# Fitting a nanobody to RsfS

The target is the ribosomal silencing factor RsfS from a Gammaproteobacteria bacterium. Its binding site spans strands, helices and loops, mixing hydrophobic patches with acidic side chains.

Target sequence: MKVSRLNSKKLAQRIVDTLDDLKGQSIRCINVKKLTEITDYMVITTGRSNTHTKALADAVVNRLKKSGEKIVGIEGRLQSEWILVDAGDIVVHIMVAPVRTLYNLEDLWGFNIVPGKATETRSSS

Starting nanobody: QLQLVESGGGLVQAGGSMRLSCAASRNGFIYLAGWHRQAPGKQRELVAKILHKLPAYADSVKGRFTISRDNTKNTVYLQMNSLKVEDTAVYYCAAVGSSERERYWGQGTQVTVSS

Predicted structure:
């Protein structure tokens, strides 16, 4: 099968749709192009259990392969509390709720994506 | 158990450059790493962090400092350029890795910027 590479925005949306179809919770898709030249989008979602995070990650991997994308790396699948799928232009984080809450990845928006404001409000010193 | 060892600190003149390194033990992948600093009489503050490939910086260092990582060596770097006396502090490395529920800290390395 011939598979054309999608632009990173369309691919990110297809990953979001895949996660939504498998009932990933609290899905966030963040454009990070202004913060780094290495990756365009960060996608974050929460799985209900280690088994669910694994299923979500496997579905993302399958979607990437069907879209003709190379996978740079997969980390954390064995324990499945925090699975990282690196597709180059898109990085996907799939986490159980306790891990997601503990590290508060959405607040990277205040540092990485909206610099200045979050630093002033969150680093109280 | 993830262990972090900082190196690279010392004395430097204002306007100068310095590179800090933070080597992690071989206990697994590092998801999130960062540098914090504590000046005398001040609270510890975040300087820079990196989530896999995505860096973030405090406003006070943006444009002067660069965080990077080498996953093959489990090492995180902080390149500090255009150093100011205000950058004088003990710099601490922190990372999240072998246990996703724990943040680990290094011992700290002193950076002193003289005028």

Numbering is sequential along each chain, rather than by an antibody scheme. All structures and outcomes here are computed, with no experimental confirmation. Every mutation is in the binder, and each variant is compared with the baseline, the best design so far.

## CDR2 and its neighboring loops

Binder His52 touches target Leu84 and Val91 and hydrogen-bonds to Asp86, while binder Pro55 and Glu100 only graze the surface. Does H52I/P55W/E100F leave predicted binding increased, decreased or unchanged?

Greatly decreased. No reliable placement emerges. Isoleucine cannot keep the hydrogen bond, though either new aromatic could also contribute.

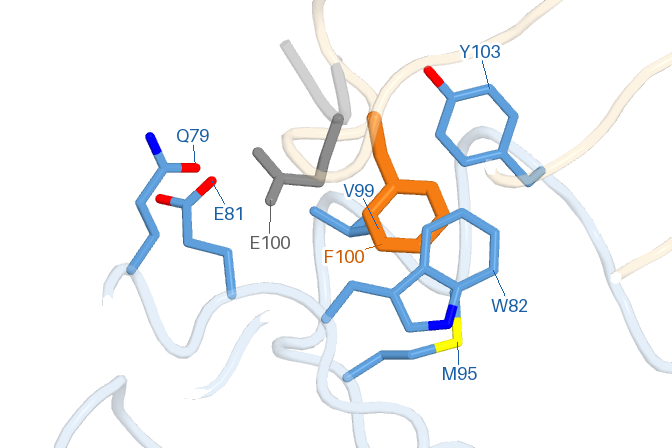
E100F overlaid on the earlier pose, with the old side chain gray, the new one orange, and target residues including Glu81, Val99 and Tyr103 blue. Each close-up shows one of several predicted models, with close polar atoms joined by dashes; the text counts only contacts that most of the models share.

Binder Leu51 and Leu54 lie against hydrophobic surface around target Met42, and binder Arg101 forms a salt bridge with target Glu81. If we introduce L51V/L54D/R101L, should we expect improvement?

No, expect a steep decline. The binder's position becomes uncertain. Plausible costs are a charge among nonpolar groups at position 54 and removal of the arginine's charge.

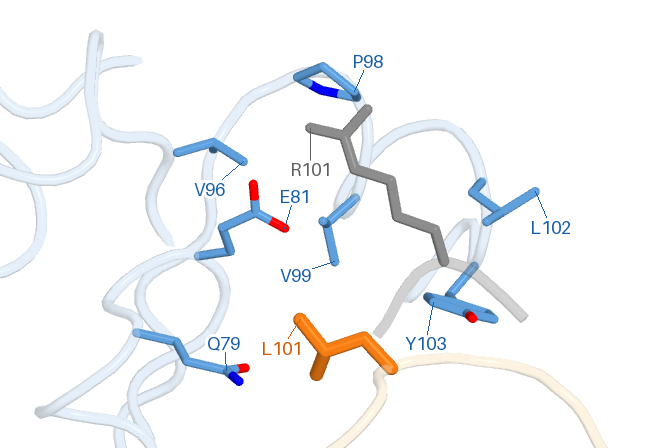
R101L overlaid on the earlier pose, near target Glu81, Pro98 and Val99.

Binder Tyr31 hydrogen-bonds to the backbone of target Trp82, and binder Lys53 pairs with target Asp86. The binder's Leu54 meets a hydrophobic patch, while its Ala56 has no lasting partner. With Y31F/K53M/L54A/A56H, which way would predicted binding move?

Sharply downward. The complex cannot be modelled with confidence. A hydroxyl, a charge and hydrophobic bulk disappear together, so their effects cannot be separated.

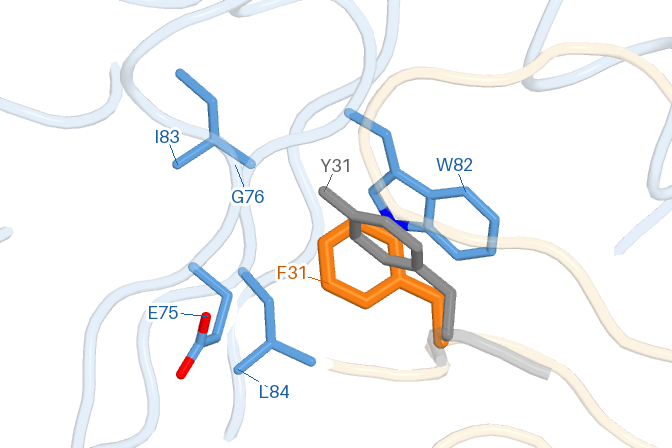
Y31F beside target Glu75, Trp82 and Leu84.

Binder Leu51 touches target Met42, Trp82, His93 and Leu105, while binder His52 bonds to target Asp86. What is the predicted net effect of L51D/H52Y on binding?

A net gain, and this variant becomes the baseline. Asp51 hydrogen-bonds to target His93 and Tyr103, and Tyr52 keeps the Asp86 bond while covering target Leu84 and Val91. The pose shifts, bringing binder Leu32 against target Trp82. Satisfying polar groups within a hydrophobic surface may explain the gain, though neither mutation is isolated.

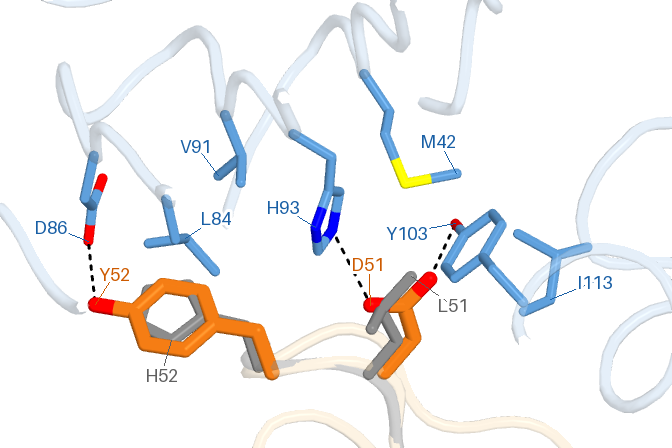
L51D/H52Y among target Leu84, Asp86, Val91, His93 and Tyr103.

Binder Leu54 touches target Val32, Thr36 and Met42. The binder's Ser98 has no steady partner, and its Arg103 pairs with target Glu106 and leans on Trp109. Is L54I/S98P/R103V predicted to give the target a stronger partner?

Yes, a stronger one, and all three mutations join the baseline. Ile54 also reaches target Leu35, Val103 meets target Leu102 and Leu108, and the new proline makes no stable contact. Better hydrophobic fit may outweigh the lost salt bridge.

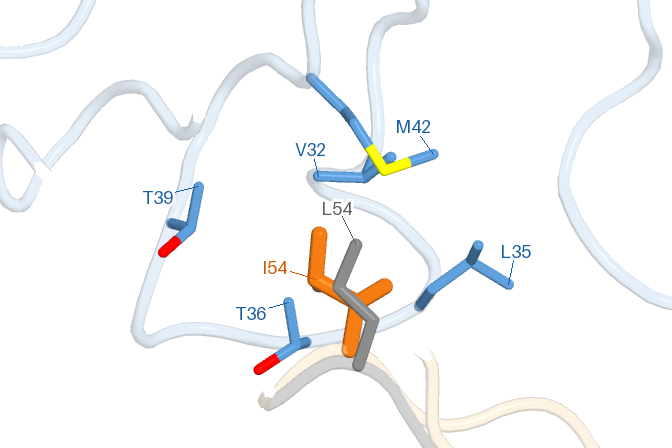
L54I beside target Val32, Leu35, Thr36 and Met42.

## The target's strands and adjoining helices

Binder Tyr52 bonds to target Asp86, binder Val96 touches target Trp82 and Leu102, and binder Arg101 pairs with target Glu81. Does Y52L/V96N/R101G damage the interface?

Yes, predicted binding suffers badly. Leu52 keeps the packing but loses the hydrogen bond, while Asn96 and Gly101 only skim the target. The missing polar links and hydrophobic contact probably add up.

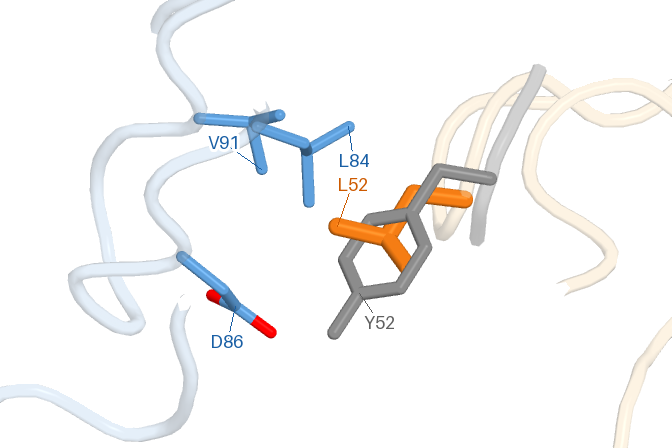
Y52L against target Leu84, Asp86 and Val91.

Binder Phe29 rests on target Glu75 and Leu84, and binder Asp51 bonds to target His93 and Tyr103. Is predicted binding increased, decreased or unchanged by F29L/D51S?

Decreased, by a wide margin. No dependable pose remains. Serine may be too short to replace the carboxylate, but losing the ring at position 29 could matter too.

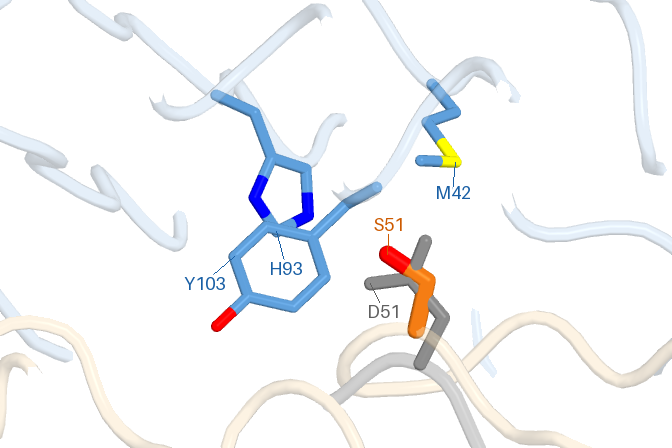
D51S near target Met42, His93 and Tyr103.

Binder Leu32 sits among target Trp82, Tyr103 and Trp109, while binder Arg101 meets target Glu81 and Pro98. Should we expect L32D/R101H to improve the binder?

No, expect a large decline. Asp32 gives up the aromatic contacts and lies near the like charge of target Glu106. His101 still touches target Pro98 but forms no salt bridge, and binder Asp51 loses its bond to target His93. Both mutations plausibly worsen the charge match.

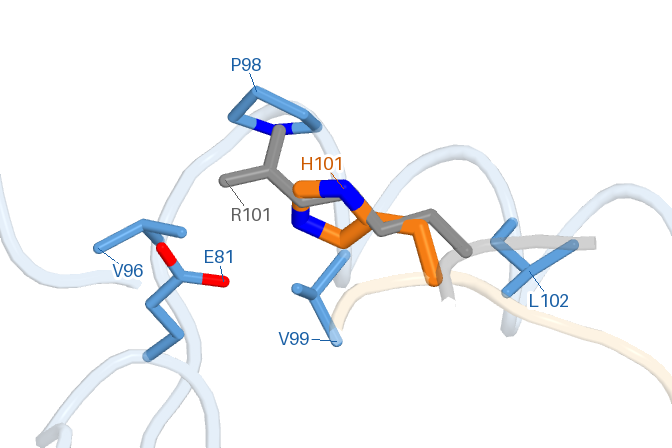
R101H beside target Glu81 and Pro98.

The binder's Tyr31 and Tyr52 hydrogen-bond to target Trp82 and Asp86, respectively. Its Ile54 meets the patch around target Leu35, and its Ala56 is unengaged. If the baseline acquires Y31P/Y52K/I54V/A56V, where does predicted binding go?

Far downward. There is no trustworthy arrangement to inspect. Removing both aromatic rings while shortening residue 54 may leave too little packing.

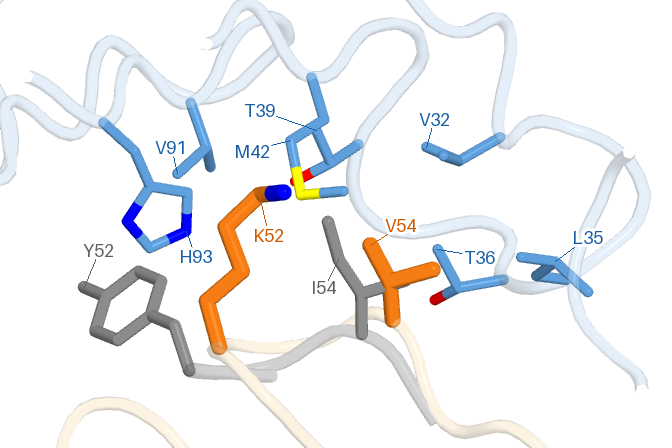
Y52K/I54V overlaid on the earlier pose, near target Leu35, Met42, Val91 and His93.

## CDR1 and the flanks of CDR2

Binder Phe29 contacts target Glu75 and Leu84, whereas binder Ala56 holds nothing steadily. What net effect on binding is predicted for F29Y/A56F?

Essentially none, so the baseline stays. Phe56 reaches target Val32, Leu35, Met42 and Phe111, but Tyr29 disengages. Binder Tyr31 loses its backbone bond, and binder Ile54 leaves target Val32 and Leu35. Gains and losses may cancel.

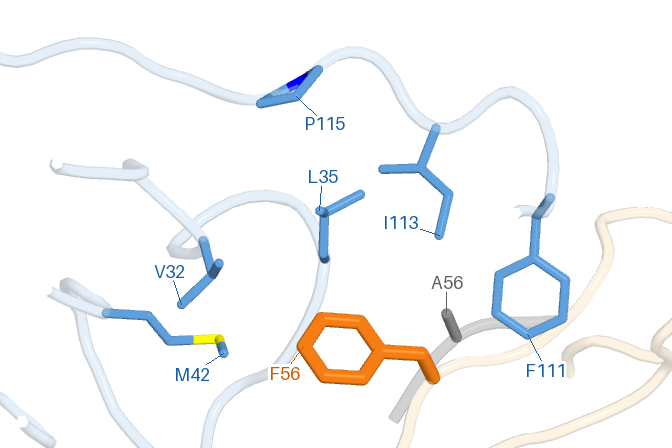
A56F among target Val32, Leu35, Met42 and Phe111.

Binder Phe29 lies against target Glu75 and Leu84, and binder Ala94 brushes target Trp109. Would F29E/A94S make a stronger partner?

No, a weaker one is predicted. Neither new residue holds a contact, and the pose shifts so that binder Tyr31 bonds to the backbone of target Glu75 and Gly76. Glutamate is probably a poor replacement for a ring beside an acidic residue.

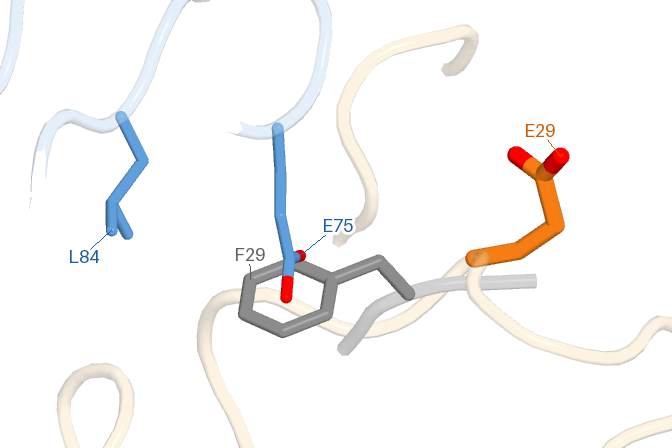
F29E near target Glu75 and Leu84.

Binder Lys49 bonds to the backbone of target Trp109 and touches Phe111. The binder's Phe29 meets target Glu75, its Ala33 grazes target Trp109, and its Ala56 is free. Does F29E/A33M/K49H/A56W harm the interface?

Yes, binding is expected to suffer greatly. In a shifted pose, Glu29 approaches target Glu75, His49 touches Trp109 without the hydrogen bond, and Met33 remains marginal. Trp56 reaches target Val32, Leu35 and Met42, apparently too little to offset repulsion and the lost bond.

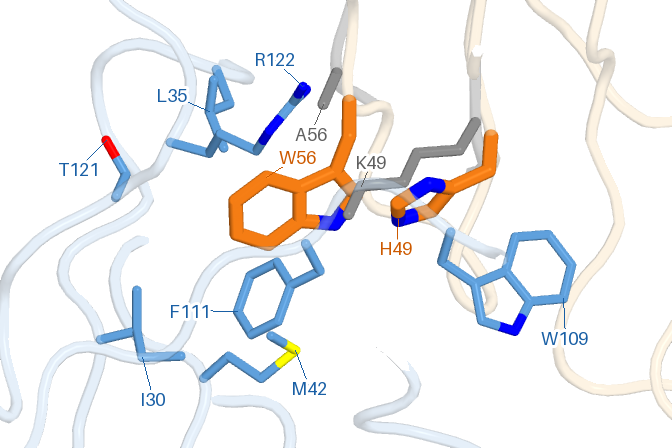
A56W/K49H near target Leu35, Met42, Trp109 and Phe111.

Binder Phe29 and Leu32 cover target Leu84 and Trp82, respectively, while binder Lys53 and Arg101 pair with target Asp86 and Glu81. Does F29Y/L32M/K53Y/R101K increase predicted binding, decrease it or leave it unchanged?

It decreases it sharply. The binder finds no convincing placement. Tyrosine cannot preserve the salt bridge at position 53, which is one possible cause among several.

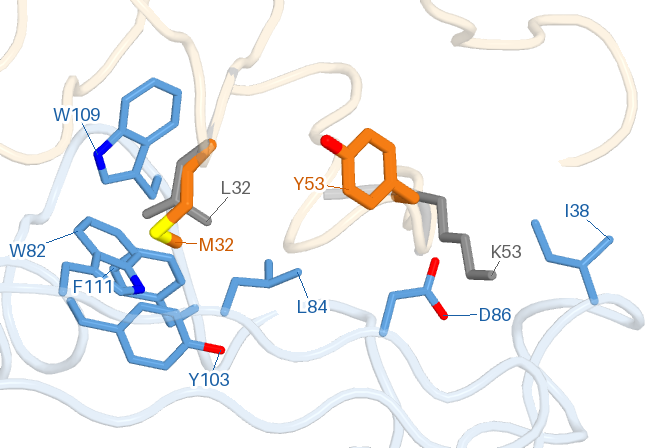
K53Y/L32M overlaid on the earlier pose, near target Ile38, Trp82, Asp86 and Trp109.

Binder Phe29 touches target Leu84, and binder Ile54 fits against target Val32, Leu35, Thr36 and Met42. The binder's Gly34 and Pro55 make only glancing contact. Should we expect improvement from F29Y/G34L/I54Y/P55Y?

No, expect a severe decline. The pose is too uncertain to interpret. Every mutation adds bulk, so crowding or distorted loops are possible explanations.

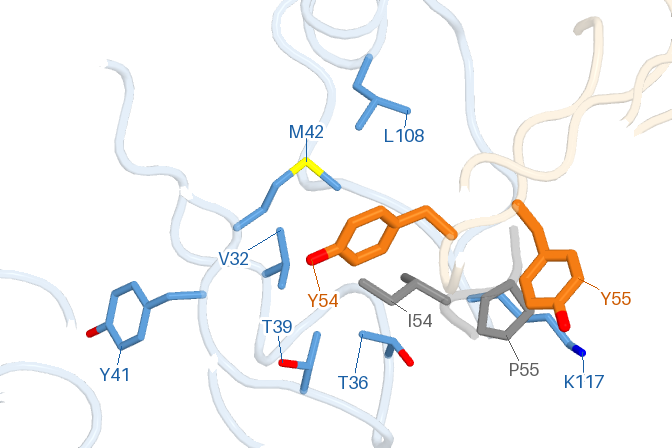
I54Y/P55Y near target Val32, Thr36, Thr39 and Met42.

## Contacts with the target's backbone and loops

Binder Pro55 skims target Leu35 and Thr36, and binder Ala58 has no regular partner. In which direction would P55Q/A58Y move predicted binding?

Downward. Gln55 remains peripheral and Tyr58 finds no steady contact, while binder Tyr31 and Lys53 gain hydrogen bonds to the target's backbone. These contacts do not explain the decline.

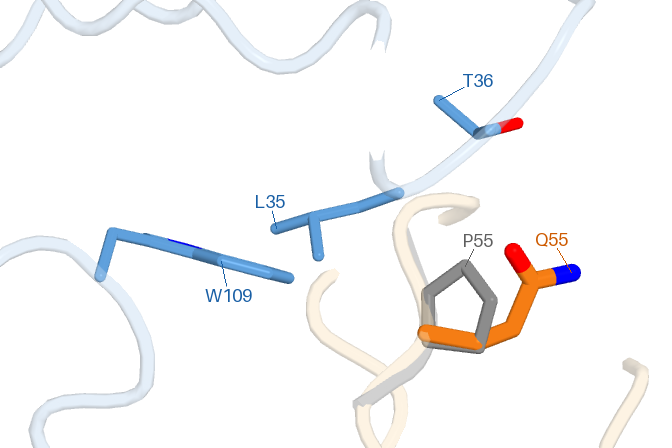
P55Q near target Leu35, Thr36 and Trp109.

Binder Lys49 bonds to the backbone of target Trp109. Binder Lys53 touches target Ile38, hydrogen-bonds to Thr39 and pairs with Asp86. What is the net effect of K49H/K53A?

A large net loss in predicted binding. No well-defined complex results. The long, charged lysines probably help anchor CDR2, although their separate contributions are unknown.

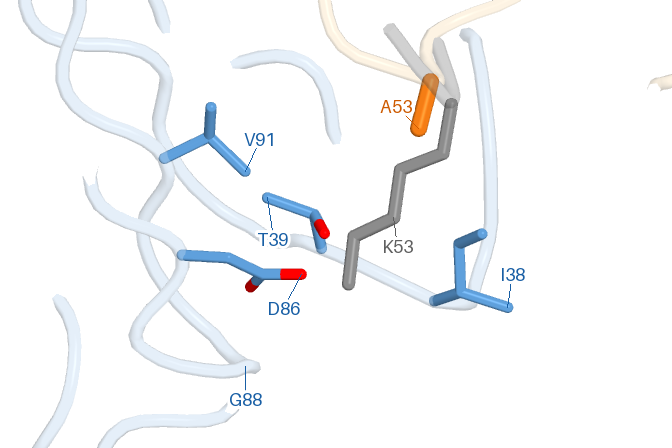
K53A overlaid on the earlier pose, near target Ile38, Thr39 and Asp86.

Binder Phe29 touches target Glu75 and Leu84, and binder Tyr31 bonds to the backbone of target Trp82. The binder's Ala56 is unengaged, and its Glu102 brushes target Leu102. Does F29Y/Y31P/A56F/E102Q give the target a stronger partner?

Yes, a stronger partner is predicted, and it becomes the baseline. Tyr29 takes over the Trp82 backbone bond and contacts target Glu75, Gly76 and Leu84. Pro31 rests on target Trp82, Phe56 meets target Leu35 and Phe111, and Gln102 stays peripheral. Binder Asp51 loses its bond to target His93.

Because F29Y/A56F alone makes no real difference, Y31P, E102Q or both must matter here. A reasonable inference is that proline vacates room for Tyr29.

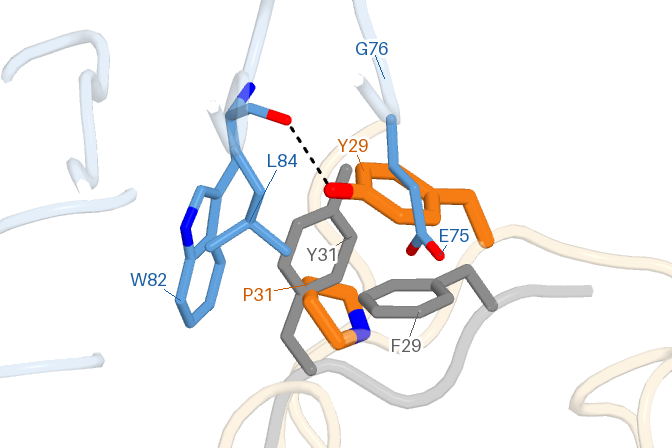
F29Y/Y31P beside target Glu75, Gly76, Trp82 and Leu84.

## The whole interface

The best design carries F29Y/Y31P/L51D/H52Y/L54I/A56F/S98P/E102Q/R103V, and its predicted binding is far better than that of the starting nanobody.

Final sequence: QLQLVESGGGLVQAGGSMRLSCAASRNGYIPLAGWHRQAPGKQRELVAKIDYKIPFYADSVKGRFTISRDNTKNTVYLQMNSLKVEDTAVYYCAAVGPSERQVYWGQGTQVTVSS

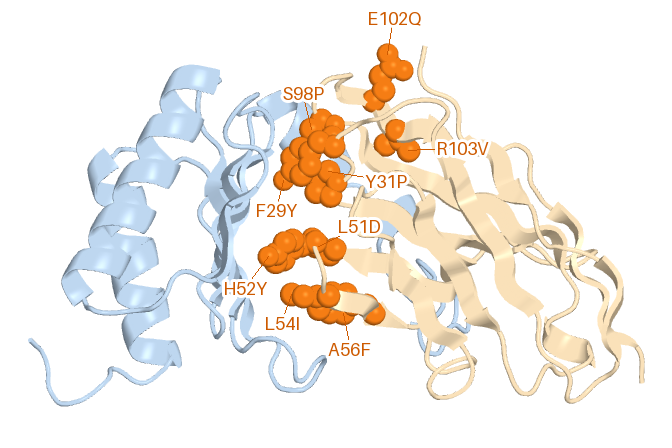
The final complex, with the target pale blue, the binder pale orange, and side chains that differ from the start as orange spheres.

The predictions favor hydrophobic packing combined with well-placed polar partners. In CDR2, that means aspartate at 51 for target Tyr103, tyrosine at 52 and lysine at 53 for target Asp86, and lysine at 49 for the backbone of target Trp109. Isoleucine at 54 and phenylalanine at 56 cover the target loop from Leu35 to Thr39, with the ring also reaching target Phe111.

Around target Trp82, they favor binder Tyr29 together with Pro31, supported by nonpolar Leu32 and Val96. Binder Arg101 supplies a positive partner for target Glu81, and binder Val103 meets target Leu102 and Leu108.

They disfavor variants that put acids at binder positions 29, 32 or 54, remove the positive charges at 49, 53 or 101, or crowd 54 and 55 with large rings. These preferences come from combined mutations, so each side chain is best judged together with its neighbors.